Tuning a minibinder against NADH dehydrogenase

The target is NADH dehydrogenase, possibly a single domain of it: MKTLILGAGYAGLATATKLKPTPGLEALLIDQNPYHTFETRLHEAAAHNTPVTLPILPLLRGTGVHFEQASVENVNVDEREVKLKDGRVLTYDKLVVALGSVTNFYRIPGLAEHAAELKQLSDADEIFNFINRVYSSDYQGNRDIVVGGAGLTGVELVTELAQRAEVLSRERGLPPVQIYLVEAGPKILPVLDDALRAKAEKTLRDYGIHILVGHRITSAAADSVTVQTQDGQEQVIPAGKIIWTGGIQARNIVQGEHLEKGPGGRIAVDEYLRAKNYPDVFVIGDMGLALNQEGKPVPTTAQHAGQQGRLTGKNLMRLAKGEPLEPYEPTTLGEFVSLGGLMAVGWMKLPWNQKLAITGGLAHVMKRASEWRWRASID

The starting binder has 64 residues: MSAEERFFRKEFRQVKELTLEVAEKDKHEPSEEDWIKVGENTWWFVFGGEMPDEYKDVVRELVS

Backbone model:
Amino acid sequence: MKTLILGAGYAGLATATKLKPTPGLEALLIDQNPYHTFETRLHEAAAHNTPVTLPILPLLRGTGVHFEQASVENVNVDEREVKLKDGRVLTYDKLVVALGSVTNFYRIPGLAEHAAELKQLSDADEIFNFINRVYSSDYQGNRDIVVGGAGLTGVELVTELAQRAEVLSRERGLPPVQIYLVEAGPKILPVLDDALRAKAEKTLRDYGIHILVGHRITSAAADSVTVQTQDGQEQVIPAGKIIWTGGIQARNIVQGEHLEKGPGGRIAVDEYLRAKNYPDVFVIGDMGLALNQEGKPVPTTAQHAGQQGRLTGKNLMRLAKGEPLEPYEPTTLGEFVSLGGLMAVGWMKLPWNQKLAITGGLAHVMKRASEWRWRASID
Amino acid sequence: MSAEERFFRKEFRQVKELTLEVAEKDKHEPSEEDWIKVGENTWWFVFGGEMPDEYKDVVRELVS
Repeated sequence: MKTLILGAGYAGLATATKLKPTPGLEALLIDQNPYHTFETRLHEAAAHNTPVTLPILPLLRGTGVHFEQASVENVNVDEREVKLKDGRVLTYDKLVVALGSVTNFYRIPGLAEHAAELKQLSDADEIFNFINRVYSSDYQGNRDIVVGGAGLTGVELVTELAQRAEVLSRERGLPPVQIYLVEAGPKILPVLDDALRAKAEKTLRDYGIHILVGHRITSAAADSVTVQTQDGQEQVIPAGKIIWTGGIQARNIVQGEHLEKGPGGRIAVDEYLRAKNYPDVFVIGDMGLALNQEGKPVPTTAQHAGQQGRLTGKNLMRLAKGEPLEPYEPTTLGEFVSLGGLMAVGWMKLPWNQKLAITGGLAHVMKRASEWRWRASID
Repeated sequence: MSAEERFFRKEFRQVKELTLEVAEKDKHEPSEEDWIKVGENTWWFVFGGEMPDEYKDVVRELVS
């Protein structure tokens, strides 16, 4: 059973590292990079140059999975073909599509051209180089940073940047750079309860971050963004660096006549995470549109990607042994957001349909320990 | 005692105290089954994956 696993992000790597040498199972992991990136820690790399990658090959020891560094150009599920950018065409008996997501710029004029992203290591390096460069003695220009989007990524990024800016300000004797967090909606972190959001807002303001809710970015230039308030007023915010974290969409790389796609370009899957009408194709992580028990989309998080990857690895071995597949049972047990330093906020589900609000050091531990456990689970 | 168990015990004691505050407010007395589920969720957030069965006894000890 020739199996291709496309992508070594959280979902694909969880699939590959779950595998054991199994008679009748031949697996190949394909990724454009020779390393796995801890995407949930890219904000730390952006602010502090924290190491956030591990080489893939050592992680595959004992799994029976082979690795190929290559970029996928497209997938044709009707022809059962994976085309690589180097011109090779691979075929499969089973396919795992785990190529993740890309930044959604919503066709906002100038945004894709002028804004930095935070999806890969090179994005983090660009941001890190900027914040250090504005504290050099020969820097001339705007030092300020605009971050668009106040979801988990945007909030985590601005808190780490503010802490780095404070350190550099003290070391270099210059005022801290100004950081603007710009959000189209009426509130940051819209998925959090009001009490947790209020704690996060206070923490951000204590760091000196300018929170601009109800401000939609309508265009970007090299040195500014234009925002529109809900009453229609326009304002230009000058910036030395513009960073967009305001949304993602599925990578549009899989073709098939009978594929069903939903919001964000995500491919509809069955309870076993297989593409509808294509039982040999698993679509997991940000590219798959798994539904919970209420019929609502499962969130595009690293935790859900890991759940889906581990299940898919288990089911591939079950297929090789002629055993029935196990269904995906998604759980959203809570959410945590780092607020820099030893501060975080979040919640954990209680068994009687209540949320346990958690802040401060305990929330920080839960956020950090899950990152440590992910690293341990793939080694 | 393993380092993993020491870490779980430390974090779960904090979760237990917060859980009792919520339970008192809700006028809910947590059952053994409730505490096992709280332990499983704590494990998920601290370590990821499924809580090993032997940690059910650790949870029972800590809530008794």

The site lies near the target's C-terminus, so residues numbered above 300 belong to the target and those up to 64 to the binder. The binder's first helix follows a hydrophobic track formed by V365, L362, L356 and L350. Its second helix covers L333, F336, M348 and M366, while residues around the turn between the helices cradle the target loop bearing P351 and W352. All structures and binding effects described here are computed, not measured.

Each variant is compared with the baseline, the best design so far, and its mutations are kept only if it comes out ahead.

The first variant changes W to S at position 44 and F to Q at position 47. W44 rests on Q303 and L333, while F47 only grazes R373. The prediction is essentially unchanged, so the baseline stays. S44 hydrogen-bonds to R373 and Q47 brushes W372, suggesting that new polar contacts may offset the lost aromatic packing.

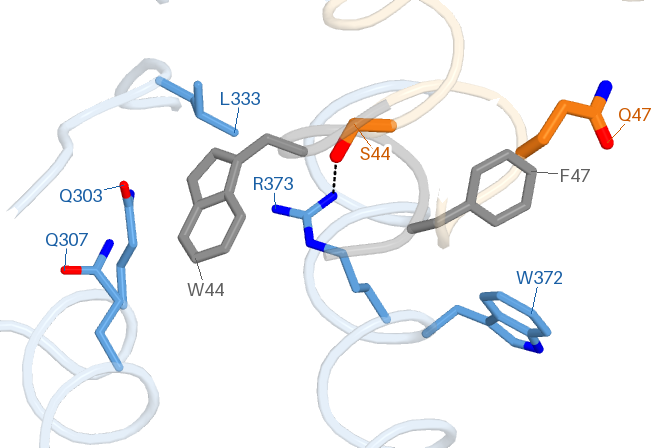
W to S at position 44 and F to Q at position 47, with old side chains gray, new ones orange and target residues, including Q303, L333 and R373, blue. Dashes in these pictures mark polar contacts in a single prediction; some don't hold up in repeat predictions, and the text doesn't count them.

Next come V to Y at position 15 and N to E at position 41. V15 lightly contacts M348, L356, L362 and M366; N41 lies against M348 and hydrogen-bonds to the K349 backbone. The modelled interface deteriorates sharply, and the binder cannot be placed reliably. Tyrosine may be too bulky here, and glutamate lacks asparagine's hydrogen-bond donor.

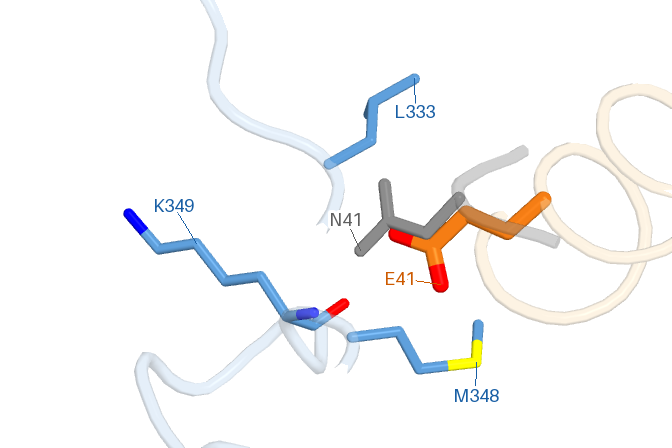
N to E at position 41, with target L333, M348 and K349.

Another variant combines K to E at position 37 with F to L at position 47. K37 leans on P351, and F47 sits at the fringe of R373. This pair comes out ahead and becomes the baseline. E37 keeps the P351 contact and forms a salt bridge with K349, L47 skims W372, and V46 now meets M366. Replacing a positive charge with a negative one beside a target lysine is the likeliest benefit, although L47 may contribute.

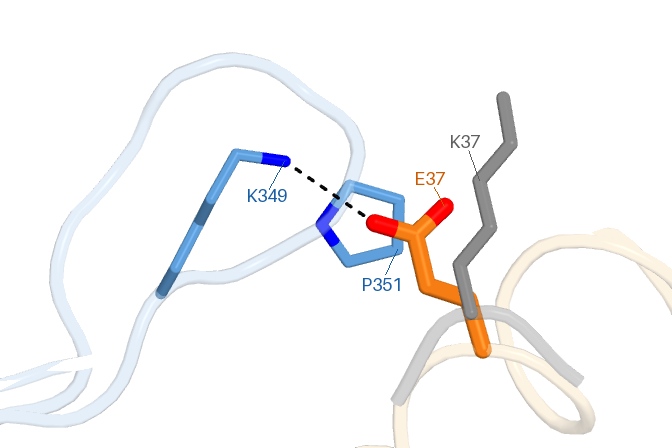
K to E at position 37, with target K349 and P351.

On this baseline, T to F at position 19 accompanies G to D at position 48. T19 touches W352, and G48, just past the second helix, grazes R373. Predicted affinity falls steeply. F19 reaches L350 and W352, and D48 gains a salt bridge to R310 and contacts with S370 and R373. However, D26 loses its packing against Q354, P30 leaves W352, and the W44 backbone loses a hydrogen bond to R373. The larger side chains may win their contacts by disturbing existing ones.

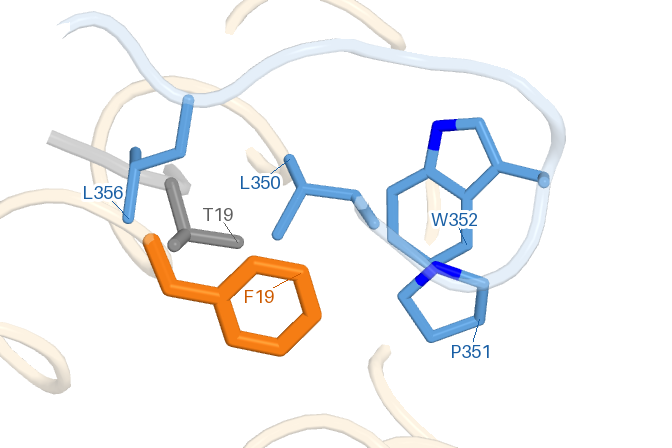
T to F at position 19, with target L350, P351, W352 and L356.

H to Y at position 28 and V to L at position 38 alter residues that rest on W352 and P351, respectively. The variant finishes far behind in the prediction. Y28 stays on W352, but L38 moves to L350, D34 loses W352, and N41 gives up both M348 and its hydrogen bond to K349. Extra bulk plausibly pushes the second helix out of its close fit.

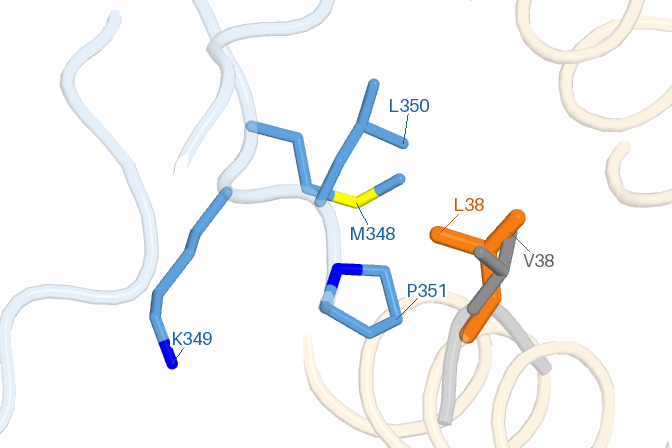
V to L at position 38, with target M348 through P351.

In the first helix, F to M at position 7 joins L to I at position 18. F7 covers V365, and L18 meets L356. The pair is expected to reduce affinity greatly. M7 hardly reaches V365, while I18 still contacts L356. Losing the broad ring may matter, as may isoleucine's branching near the backbone, which suits a helix less well.

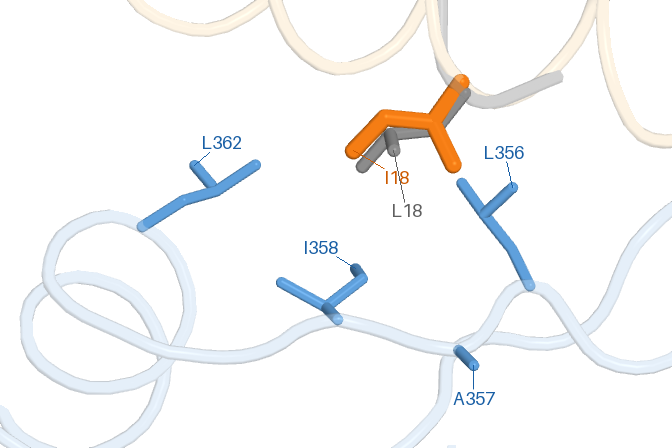
L to I at position 18, with target L356, I358 and L362.

H to F at position 28 is then paired with D to R at position 34. Both original residues flank W352, and D34 also touches P351. The prediction is much worse and yields no dependable binding geometry. The target loop may not accommodate a long, positive arginine or the loss of histidine's polar ring.

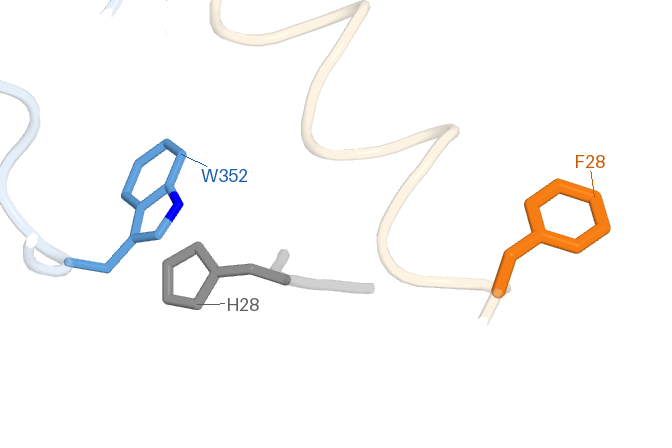
H to F at position 28, laid onto the earlier design's pose beside target W352.

The following variant carries Q to F at position 14 and N to D at position 41. Q14 lies on L362, and N41 holds M348 and the K349 backbone. It falls far behind, with the modelled binder's placement left uncertain. Aspartate matches asparagine in size but cannot donate the same hydrogen bond, a possible cause that cannot be separated from the effect of F14.

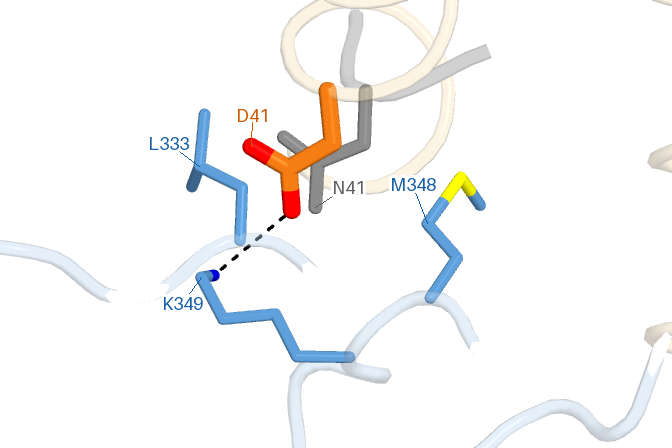
N to D at position 41, with target L333, M348 and K349.

E to D at position 11 shortens a residue touching L362, while T to I at position 19 removes a hydroxyl beside W352. The modelled interface deteriorates severely, and no trustworthy arrangement emerges. Together with the F19 variant, this hints that position 19 disfavors larger hydrophobic groups, though aspartate could also weaken the helix.

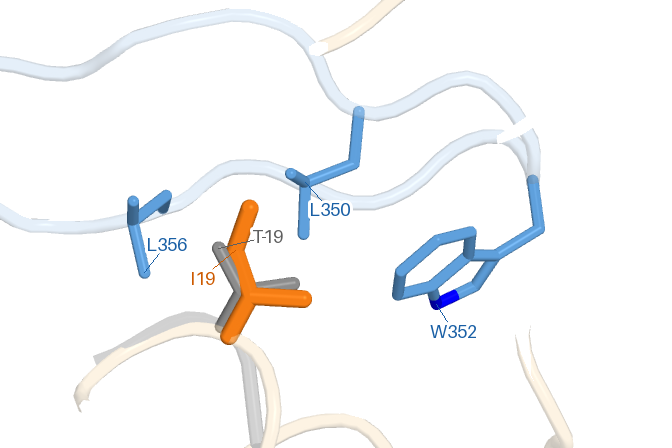
T to I at position 19, with target L350, W352 and L356.

Now consider N to Y at position 41 with W to K at position 44. N41 engages M348 and K349; W44 contacts Q303, L333 and R373, with a hydrogen bond from its backbone to R373. The variant comes out behind in the prediction. Y41 spreads over L333 and M348 through P351 without asparagine's hydrogen bond, and K44 retains only L333. The E37 salt bridge and a hydrogen bond from the F45 backbone to R373 also disappear, so wider packing apparently fails to repay the losses.

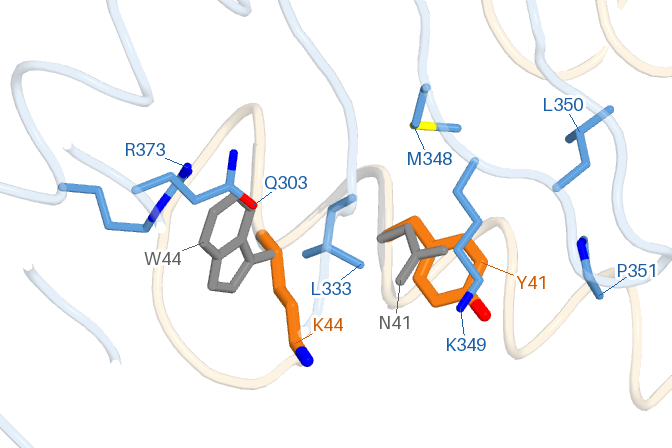
N to Y at position 41 and W to K at position 44, with target L333, M348, K349 and R373.

V to M at position 22 and A to Q at position 23 lengthen side chains that meet L350 and W352, respectively. These mutations are expected to reduce affinity. M22 adds Q354 and L356, but Q23 finds no stable partner and the E37 salt bridge is lost. A small residue may fit best against this side of W352.

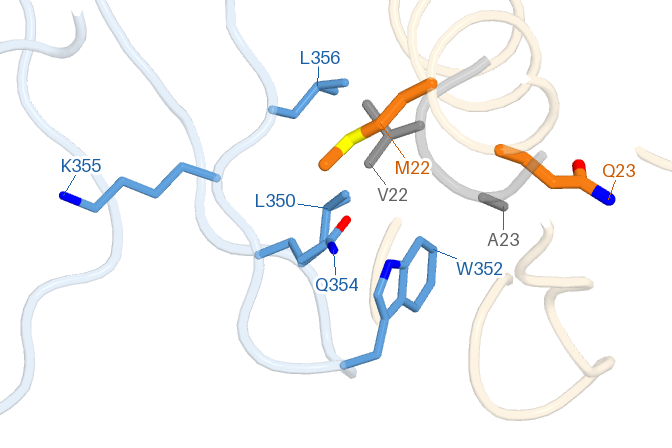
V to M at position 22 and A to Q at position 23, with target L350, W352, Q354 and L356.

E to N at position 11 comes with W to Y at position 44. E11 touches L362, and W44 spans Q303, L333 and R373. The modelled interface improves greatly, making this the new baseline. N11 keeps L362, Y44 keeps its packing with L333 and R373, and D26 gains a hydrogen bond to Q354. A smaller ring or the removal of a charge may let the binder settle better, but these modest contact changes do not explain so large a gain.

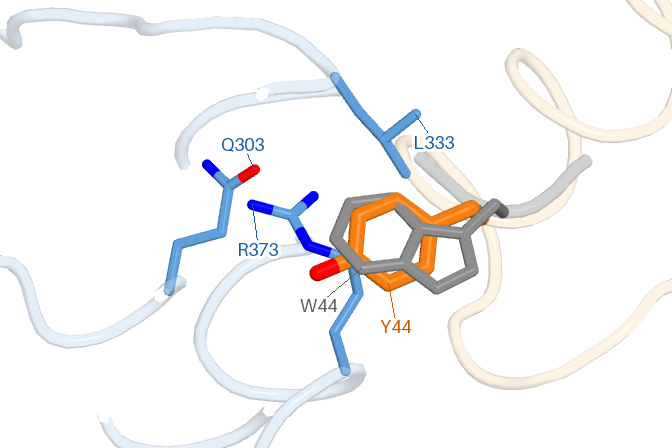
W to Y at position 44, with target Q303, L333 and R373.

From there, F to K at position 45 is tested with G to W at position 48. F45 nestles among L333, G334, F336, M348, M366 and R373, whereas G48 only skims R373. The variant lands far behind in the prediction. K45 holds just L333, W48 leans on R373, the binder shifts, and D26 loses its hydrogen bond to Q354. Placing a charge in a largely hydrophobic pocket is the probable cost.

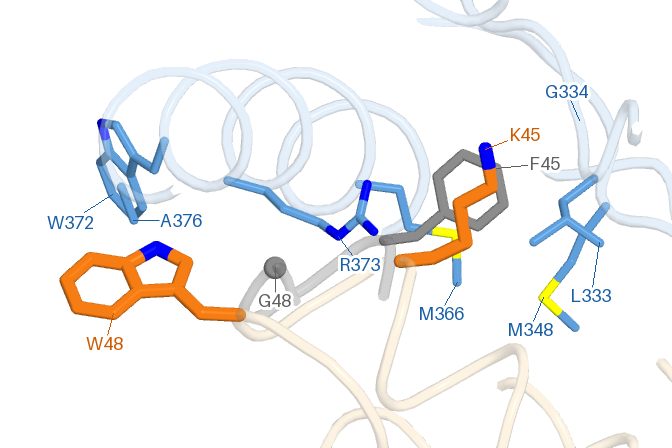
F to K at position 45 and G to W at position 48, with target L333, M348, M366 and R373.

D to N at position 34 and E to D at position 37 both alter neighbors of P351. D34 also touches W352, and E37 pairs with K349. Expected affinity drops markedly. Both new residues keep P351, but the W352 contact and the salt bridge vanish. Aspartate is probably too short to reach K349, despite having the same charge as glutamate.

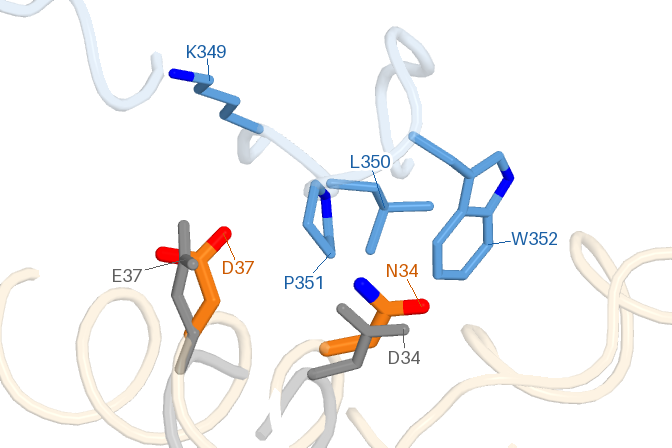
D to N at position 34 and E to D at position 37, with target K349 through W352.

E to F at position 37 and N to L at position 41 replace the partners of the K349 side chain and backbone, respectively. The modelled interface deteriorates. F37 lies along K349, L350 and P351, and L41 meets L333, M348 and K349, but both polar links are gone and V38 loses P351. Hydrophobic contact seems a poor substitute along this strand.

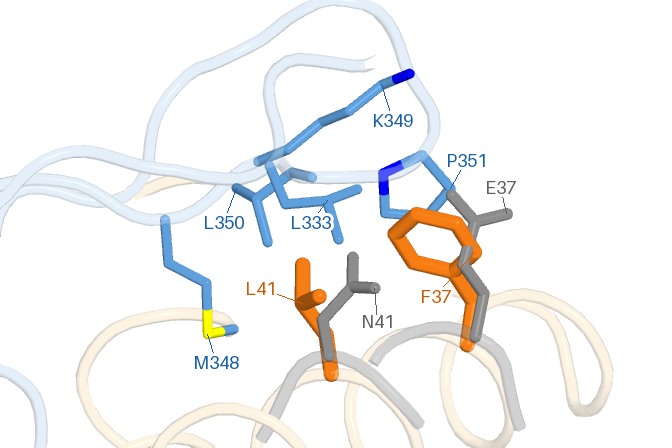
E to F at position 37 and N to L at position 41, with target L333, M348, K349 and P351.

The best design overall carries E to N at position 11, K to E at position 37, W to Y at position 44 and F to L at position 47. It ranks far ahead of the start, with a confidently predicted interface: MSAEERFFRKNFRQVKELTLEVAEKDKHEPSEEDWIEVGENTWYFVLGGEMPDEYKDVVRELVS

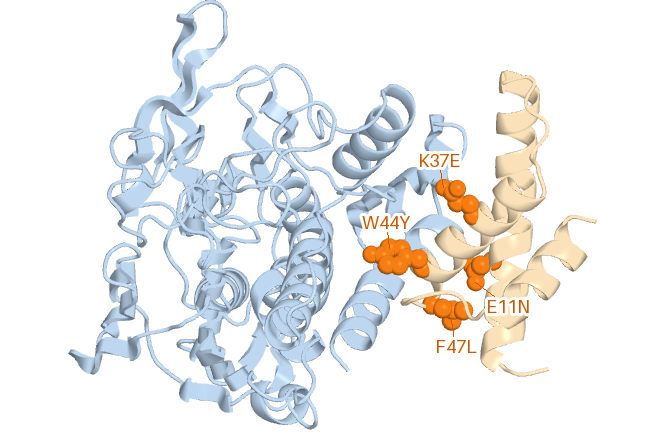
The final complex, with the target pale blue, the binder pale orange and side chains that differ from the start as orange spheres.

Because the mutations come in pairs, preferences at single positions remain inferences. The predictions favor a hydrophobic core, with F45 in the pocket around target F336, M348 and M366, and F7, L18 and V22 along V365, L356 and L350. At target K349 they favor a long acidic side chain at position 37 and a hydrogen-bonding asparagine at position 41. Tyrosine at position 44 does well in combination with asparagine at position 11. Around target P351, W352 and Q354, they favor compact T19, A23 and V38 alongside polar D26, H28 and D34. They argue against crowding that loop, putting a charge at position 41 or 45, or trading the polar links to K349 for more hydrophobic surface.